Biochemist: A proline lies in a strand of the site we are looking at, with helices nearby. The target is a polymerase nucleotidyl transferase domain-containing protein, and the binder is a 118-residue nanobody.

The target sequence is: MLPRERLRREAEGLISRFLERIRHLRPRCVVLFGSYARGDFTEGSDLDLCVVARELPEDELARRTLSGYCIPKVRAVGFFPDEFMKFLRERRFFVYDIVSEGIPVYDDGFFEKAREVYSECLEKFGIVREPQGWRVDG

The starting nanobody is: QWQLVESGGGLVQAGGSLRLSCTASGFLFDIMFMGWYRQTAGNEREWVAFIVIFGFTGYADSVKGRFTISRDNAKNTVYLQMNSLKPEDTAVYYCAARNNRRGLDMHWGQGTPVTVSS

Structure prediction before any mutation:
Amino acid sequence: MLPRERLRREAEGLISRFLERIRHLRPRCVVLFGSYARGDFTEGSDLDLCVVARELPEDELARRTLSGYCIPKVRAVGFFPDEFMKFLRERRFFVYDIVSEGIPVYDDGFFEKAREVYSECLEKFGIVREPQGWRVDG
Amino acid sequence: QWQLVESGGGLVQAGGSLRLSCTASGFLFDIMFMGWYRQTAGNEREWVAFIVIFGFTGYADSVKGRFTISRDNAKNTVYLQMNSLKPEDTAVYYCAARNNRRGLDMHWGQGTPVTVSS
Repeated sequence: MLPRERLRREAEGLISRFLERIRHLRPRCVVLFGSYARGDFTEGSDLDLCVVARELPEDELARRTLSGYCIPKVRAVGFFPDEFMKFLRERRFFVYDIVSEGIPVYDDGFFEKAREVYSECLEKFGIVREPQGWRVDG
Repeated sequence: QWQLVESGGGLVQAGGSLRLSCTASGFLFDIMFMGWYRQTAGNEREWVAFIVIFGFTGYADSVKGRFTISRDNAKNTVYLQMNSLKPEDTAVYYCAARNNRRGLDMHWGQGTPVTVSS
């Protein structure tokens, strides 16, 4: 088995375990981003997962880190649904990275709606993706 | 350059079945994400289903239990099996995909029309 195929199969298993661990949080979506979503992961890469869910901690740091739900190699960030949409409208480019490169591993329709809002924001604000980041035209 | 070609659309009676195919051609390494979308005249495209390279799938509520998305990596092809079709499923069906080479934009197929007669 090629090393990247082994890493991909391992990732599938880790993602499945993570999804079961967080089911009670009532997620709207769980989205893989970072190197695994881009396909440029290596042995040292973490699995980056974005959880948008209703039952997350009110404390922002606890929500962003999801430290109580981590498993080895999995690094997760959490957002409330309204919070995620608000960050898109506020041009918080971290969530733009997630929407633009993200691969849903669970979605009840929220992520597809987020893609729509993202596309509207790109057009409305003249936002362009570049290799080093995001640029606003005009 | 690479392309997506949909096929399998057509006319079918309500309650019937169709299987749509979306084949990637050109120089592709991995399809990270494949989604099926549909559009009726005068409306925006509606998400139907997705499948990702890691094997996870998702479906819009309107098609859950009736539609099944699957992939054949050997053929670079993704399928949408549509069962128990309703007149409301009448639309042009598009596949969209993203590979890992450029990362950001979806590539869209040309669309394949599906008509479900009552």

How do they fit together?

Structural biologist: That proline, target P104, lies against nanobody F33 and F50, numbering each chain sequentially rather than by an antibody scheme. CDR2 covers the target's strand at I103 to V105 and its helix from R8 to L19. Framework residues Y37 and W47 meet target E112, while CDR3 reaches the target backbone around E101 and G102. All structures and binding effects here are computed estimates, with no experimental test behind them.

Biochemist: Take the start as the parent sequence. What does F33Y do to the CDR1 ring that rests on target P104?

Structural biologist: The modelled interface improves, and F33Y enters the parent sequence. Tyrosine keeps the contact with P104 and adds a hydrogen bond to target E112. The likely advantage is that its hydroxyl reaches a carboxylate without sacrificing the fit of ring against proline.

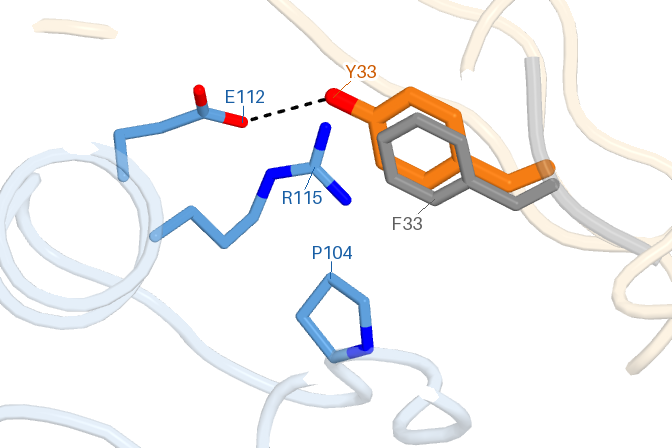
F33Y beside target P104, E112 and R115, with the old side chain gray, the new one orange and target residues blue. These views use one predicted model apiece and draw its polar contacts as dashes; some don't hold up in repeat predictions, and the text doesn't count them.

Biochemist: In CDR3, N100 hydrogen-bonds to the backbone of target E101. How does N100R compare?

Structural biologist: It is predicted to be neutral, so N100 stays. Arginine instead lies against target G39 and bonds to its backbone, but also approaches the positive charge of target R4. Elsewhere, binder M32, F54 and L104 gain contacts with target G39, I103 and E101, respectively. The gains and costs may roughly cancel.

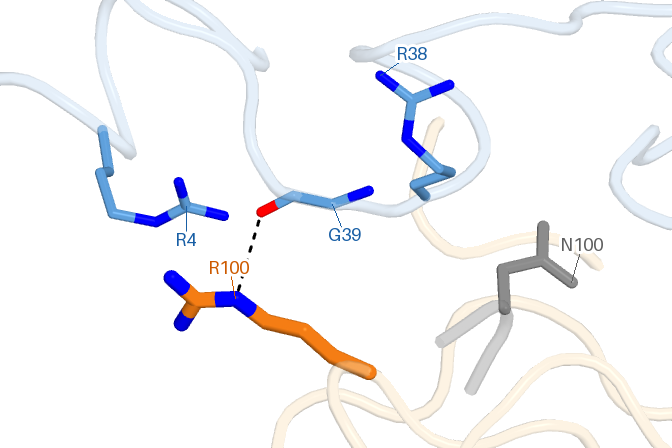
N100R near target R4, R38 and G39, with the parent binder superimposed on the new pose.

Biochemist: G55 in CDR2 only grazes target E12. What about G55I?

Structural biologist: That mutation is predicted to be strongly deleterious. The variant has no reliable placement on the target, so there are no new contacts to interpret. Glycine takes little room and allows backbone angles that a branched residue resists, and either property could matter between binder F54 and F56.

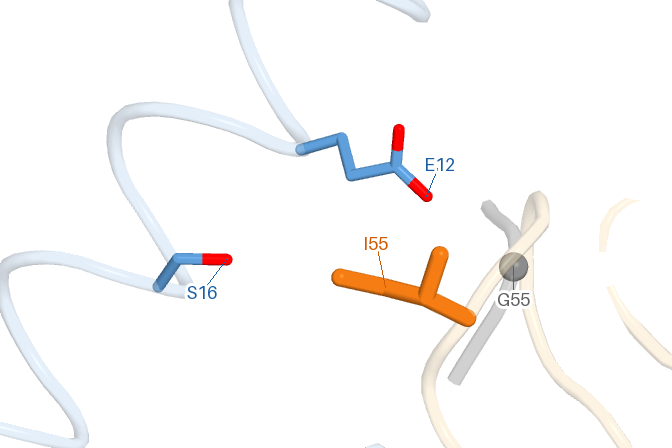
G55I with target E12 and S16.

Biochemist: I53T/R102D changes both CDR2 and CDR3. I53 leans on target R8, while R102 bonds to the backbone of target P131 and sits near the like charges of target R38 and R129. What happens?

Structural biologist: The modelled interface deteriorates sharply, and the pair is dropped. The binding orientation becomes uncertain. Aspartate might seem suited to those arginines, but it may forfeit the backbone bond, and threonine offers less nonpolar surface to R8. This variant cannot separate the two effects.

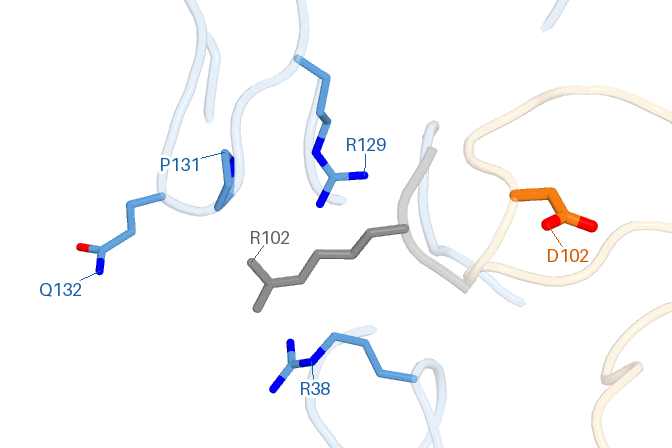
R102D near target R38, R129, P131 and Q132, with the variant placed on the parent's pose.

Biochemist: And F29S/M106Q? F29 in CDR1 has no persistent target contact, and M106 in CDR3 just brushes target R115.

Structural biologist: Together they are predicted to be beneficial, and both join F33Y in the parent sequence. Neither S29 nor Q106 touches the target consistently, so contacts do not explain the gain. More polar side chains may suit these loops, though neither mutation can be credited alone.

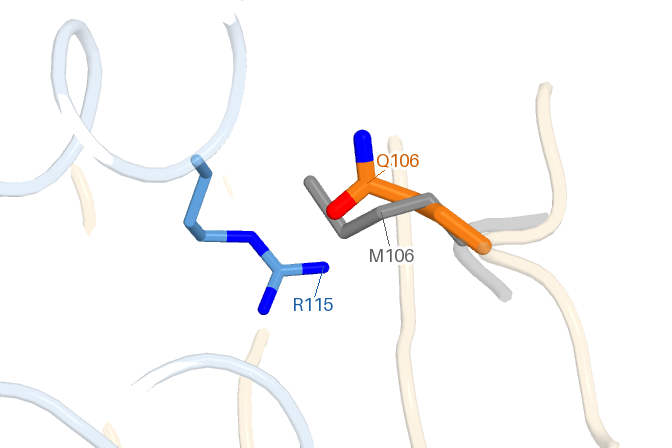
M106Q beside target R115.

Biochemist: On that parent sequence, consider M34V/N100R. M34 in CDR1 makes no lasting contact, and N100 still bonds to the backbone of target E101.

Structural biologist: The modelled interface is about as good as before, and the pair is not kept. V34 stays out of contact too. R100 lies against target R4 and G39, bringing positive charges together. Binder D30 loses its salt bridge to target R8, while binder E44 escapes the like charge of target E116. Opposing effects could be hidden in this tie.

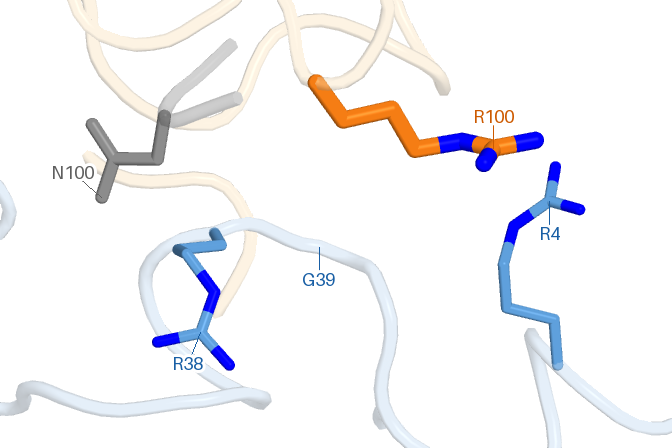
N100R with target R4, R38 and G39, the parent binder overlaid on the new pose.

Biochemist: In CDR2, F50 covers target P104 and D107, and F54 nestles among target R8, A11, L32 and Y36. How does F50N/F54E fare?

Structural biologist: It is predicted to be highly deleterious, and both phenylalanines stay. No dependable arrangement of the complex emerges. Glutamate could in principle pair with R8, but I suspect that polar side chains cannot replace rings on these largely nonpolar surfaces. Either mutation, or both, could be responsible.

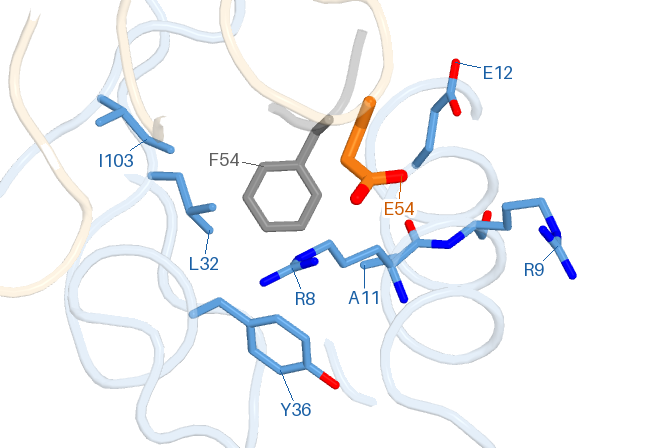
F54E among target R8, A11, L32 and Y36, with the variant superimposed on the parent's pose.

Biochemist: What about N100I/R102E? Binder N100 has its bond to the target E101 backbone, and binder R102 is close to the positive charge of target R38.

Structural biologist: The modelled interface deteriorates, so the parent sequence stands. I100 touches R38, but its side chain cannot hydrogen-bond, and E102 finds no regular partner. Reversing the charge thus yields no salt bridge. Losing the asparagine's bond may contribute, although the mutations are not separated here.

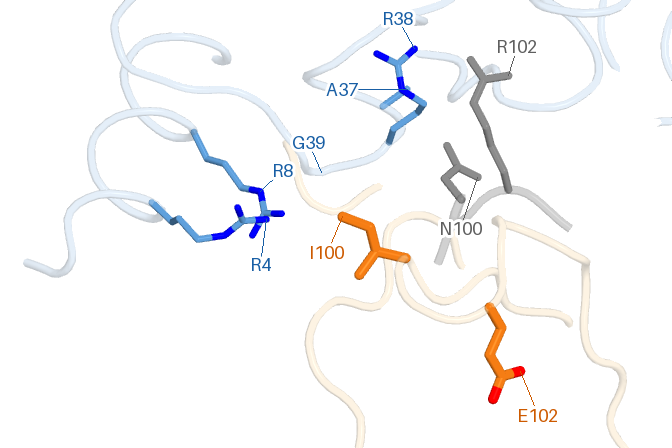
N100I/R102E near target R4, A37, R38 and G39, with the parent binder fitted onto the new pose.

Biochemist: F54Q/F56Y alters the binder ring at target R8, A11, L32 and Y36, along with F56, which lies across target E12, I15, L19 and V105. What is the prediction?

Structural biologist: The pair is predicted to be severely deleterious and is discarded. The nanobody cannot be positioned with confidence. Both variants with a polar residue at 54 fare badly, which fits a need for hydrophobic bulk, but each has another mutation. Here the tyrosine hydroxyl might also be unwelcome among aliphatic side chains.

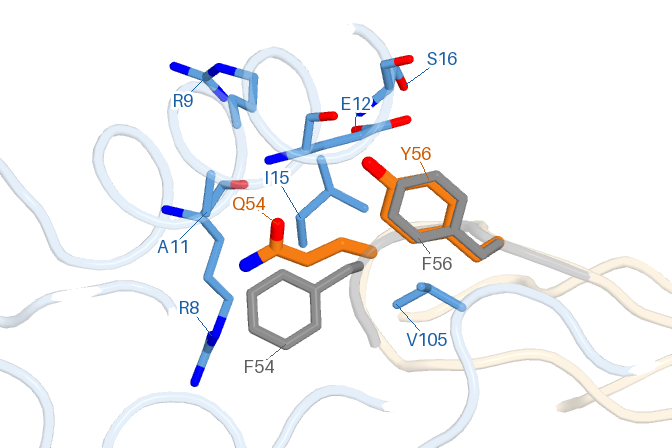
F54Q/F56Y with target R8, A11, E12, I15 and V105, the variant overlaid on the parent's pose.

Biochemist: Suppose N100R comes alone, now that the parent sequence includes F29S/M106Q. It again replaces the partner of the target E101 backbone.

Structural biologist: In this background it is predicted to be deleterious and is left out. Arginine merely skims target R38 and G39. The backbone bond it makes to G39 in the earlier background is absent, so perhaps nothing compensates for giving up the bond to E101.

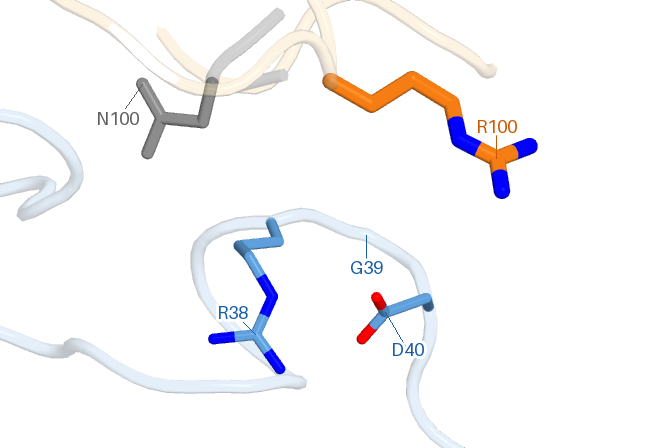
N100R beside target R38, G39 and D40, with the parent binder aligned to the new pose.

Biochemist: I53A shortens the CDR2 side chain that rests on target R8. What follows?

Structural biologist: The modelled interface deteriorates, and I53 is retained. Alanine no longer meets R8 and makes only glancing contact with target E12. Arginine has a hydrocarbon stem beneath its charged tip, and isoleucine probably has the reach to cover it.

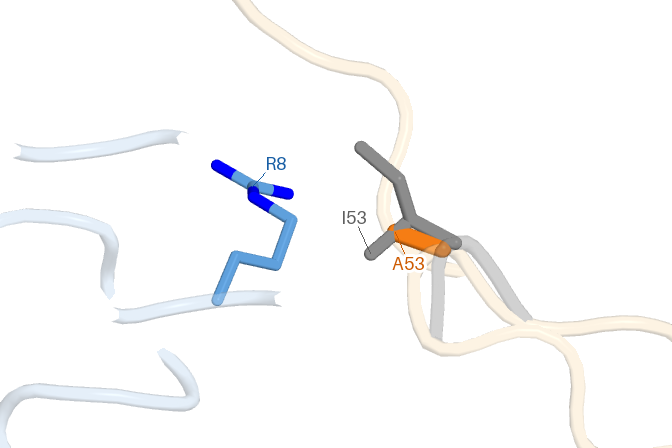
I53A next to target R8.

Biochemist: How about N100W, with a large ring replacing the amide that bonds to the target E101 backbone?

Structural biologist: Tryptophan is predicted to be deleterious, so asparagine remains. The ring settles against target R38, G39 and F41, yet that packing apparently does not repay the lost bond. Touching more of the target need not make a better design.

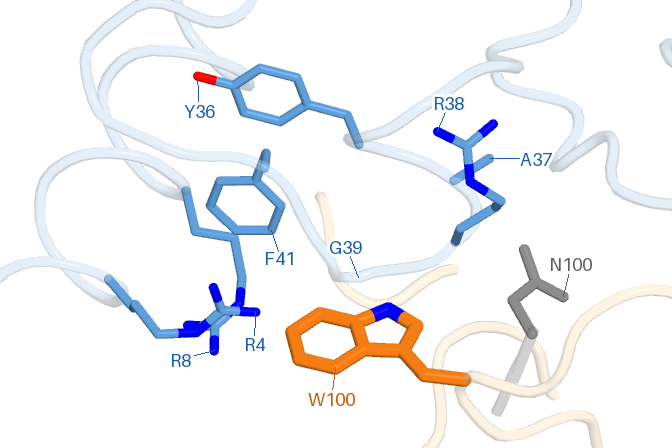
N100W near target R38, G39 and F41, with the parent binder superimposed on the new pose.

Biochemist: F56M keeps a hydrophobic side chain where the binder meets target E12, I15, L19 and V105. How does it compare?

Structural biologist: The modelled interface deteriorates greatly, and F56 stays. Methionine still reaches E12, I15 and V105, but not L19. Binder F50 gains contact with target Y106, and binder F54 with target I15, without rescuing the variant. This single mutation suggests that the ring's breadth and rigidity matter beyond hydrophobicity.

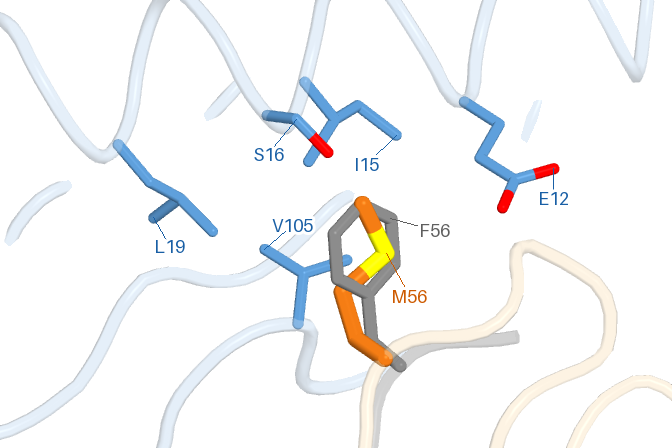
F56M with target E12, I15, S16, L19 and V105.

Biochemist: What does M34V do by itself, given that binder M34 has no stable contact with the target?

Structural biologist: It is predicted to be beneficial and becomes part of the parent sequence. Valine has no stable contact either, so the interface offers no direct explanation. This position usually faces a nanobody's core, where valine might help set the neighbouring M32 and Y33. The tie for M34V/N100R is consistent with a gain at 34 offsetting a loss at 100.

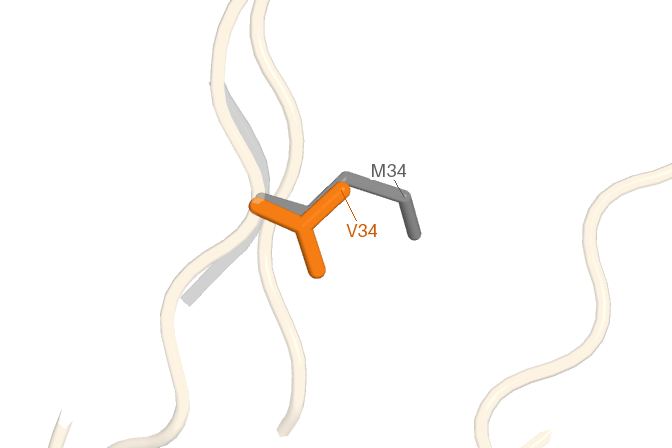
M34V, with no target residue near enough to be drawn.

Biochemist: Binder Y33 sits on target P104 and hydrogen-bonds to target E112. What is the effect of Y33R?

Structural biologist: The mutation is predicted to be very deleterious, and tyrosine is kept. The model gives no trustworthy binding geometry. Although arginine could complement the charge of E112, it probably cannot reproduce the ring contact with P104 that phenylalanine and tyrosine share.

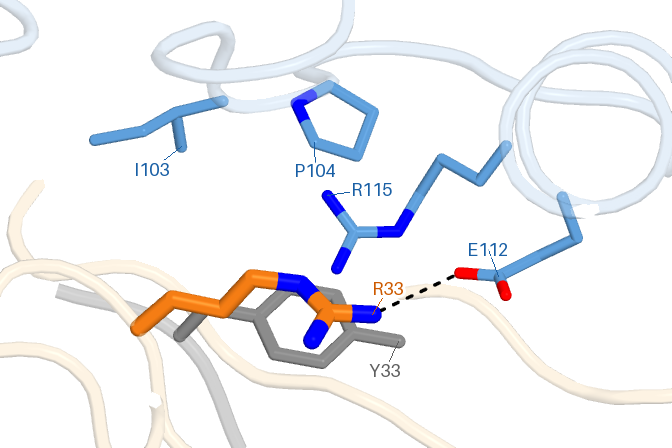
Y33R near target I103, P104, E112 and R115.

Biochemist: M32 in CDR1 spans target A37 and I103. What does M32L do?

Structural biologist: With leucine the modelled interface deteriorates, so methionine stays. L32 touches I103 but misses A37, and binder N100 loses its bond to the target E101 backbone. Methionine's longer, unbranched chain seems better able to bridge the two surfaces.

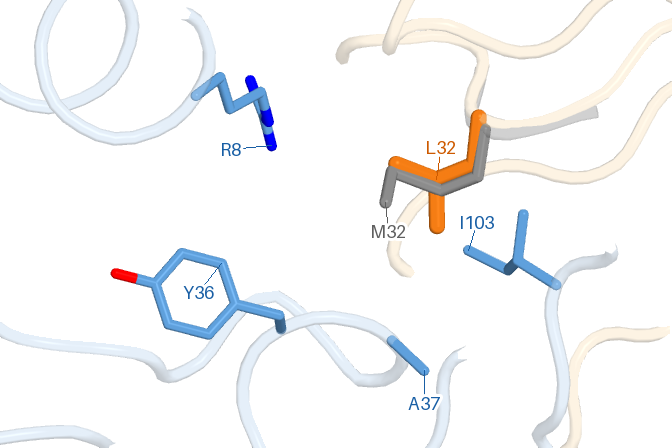
M32L with target R8, Y36, A37 and I103.

Biochemist: Which design comes out best overall?

Structural biologist: The one carrying F29S/F33Y/M34V/M106Q. Its predicted interface is confident and far better than that of the start, although Y33 is the only new residue in steady contact with the target.

Its sequence is: QWQLVESGGGLVQAGGSLRLSCTASGFLSDIMYVGWYRQTAGNEREWVAFIVIFGFTGYADSVKGRFTISRDNAKNTVYLQMNSLKPEDTAVYYCAARNNRRGLDQHWGQGTPVTVSS

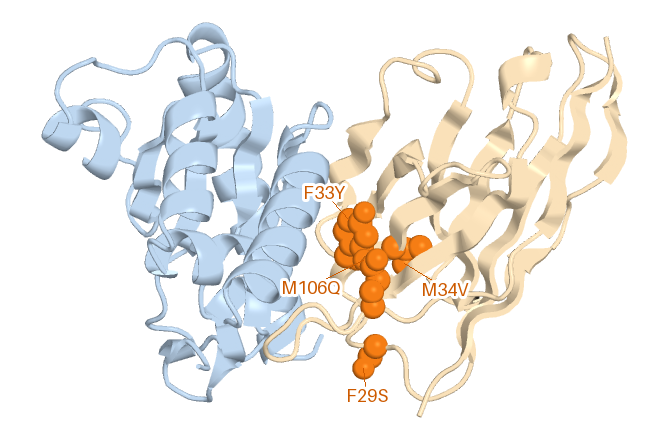
The whole final complex, with the target pale blue, the binder pale orange and the side chains that differ from the start as orange spheres.

Biochemist: So what does this target want from a binder?

Structural biologist: The predictions favor an aromatic, hydrophobic CDR2. Binder F50 and V52 cover the target's strand around P104, I53 rests on target R8, F54 meets target R8, A11 and L32, and F56 spans target E12, I15, L19 and V105. Single mutations support isoleucine at 53, glycine at 55 and a ring at 56, whereas the case for F50 and F54 rests on paired mutations.

In CDR1 they favor a flexible methionine at 32 and a tyrosine at 33, which serves both target P104 and E112. Framework Y37 and W47 also engage E112, though no variant probes them. In CDR3, no replacement tried beats N100, with its bond to the target backbone. Away from direct contact, the models prefer V34 and the S29/Q106 pair.

They argue against shrinking the CDR2 hydrophobes or making them polar, adding bulk at 55, and trading a fitted ring or hydrogen bond for a charge that merely looks complementary.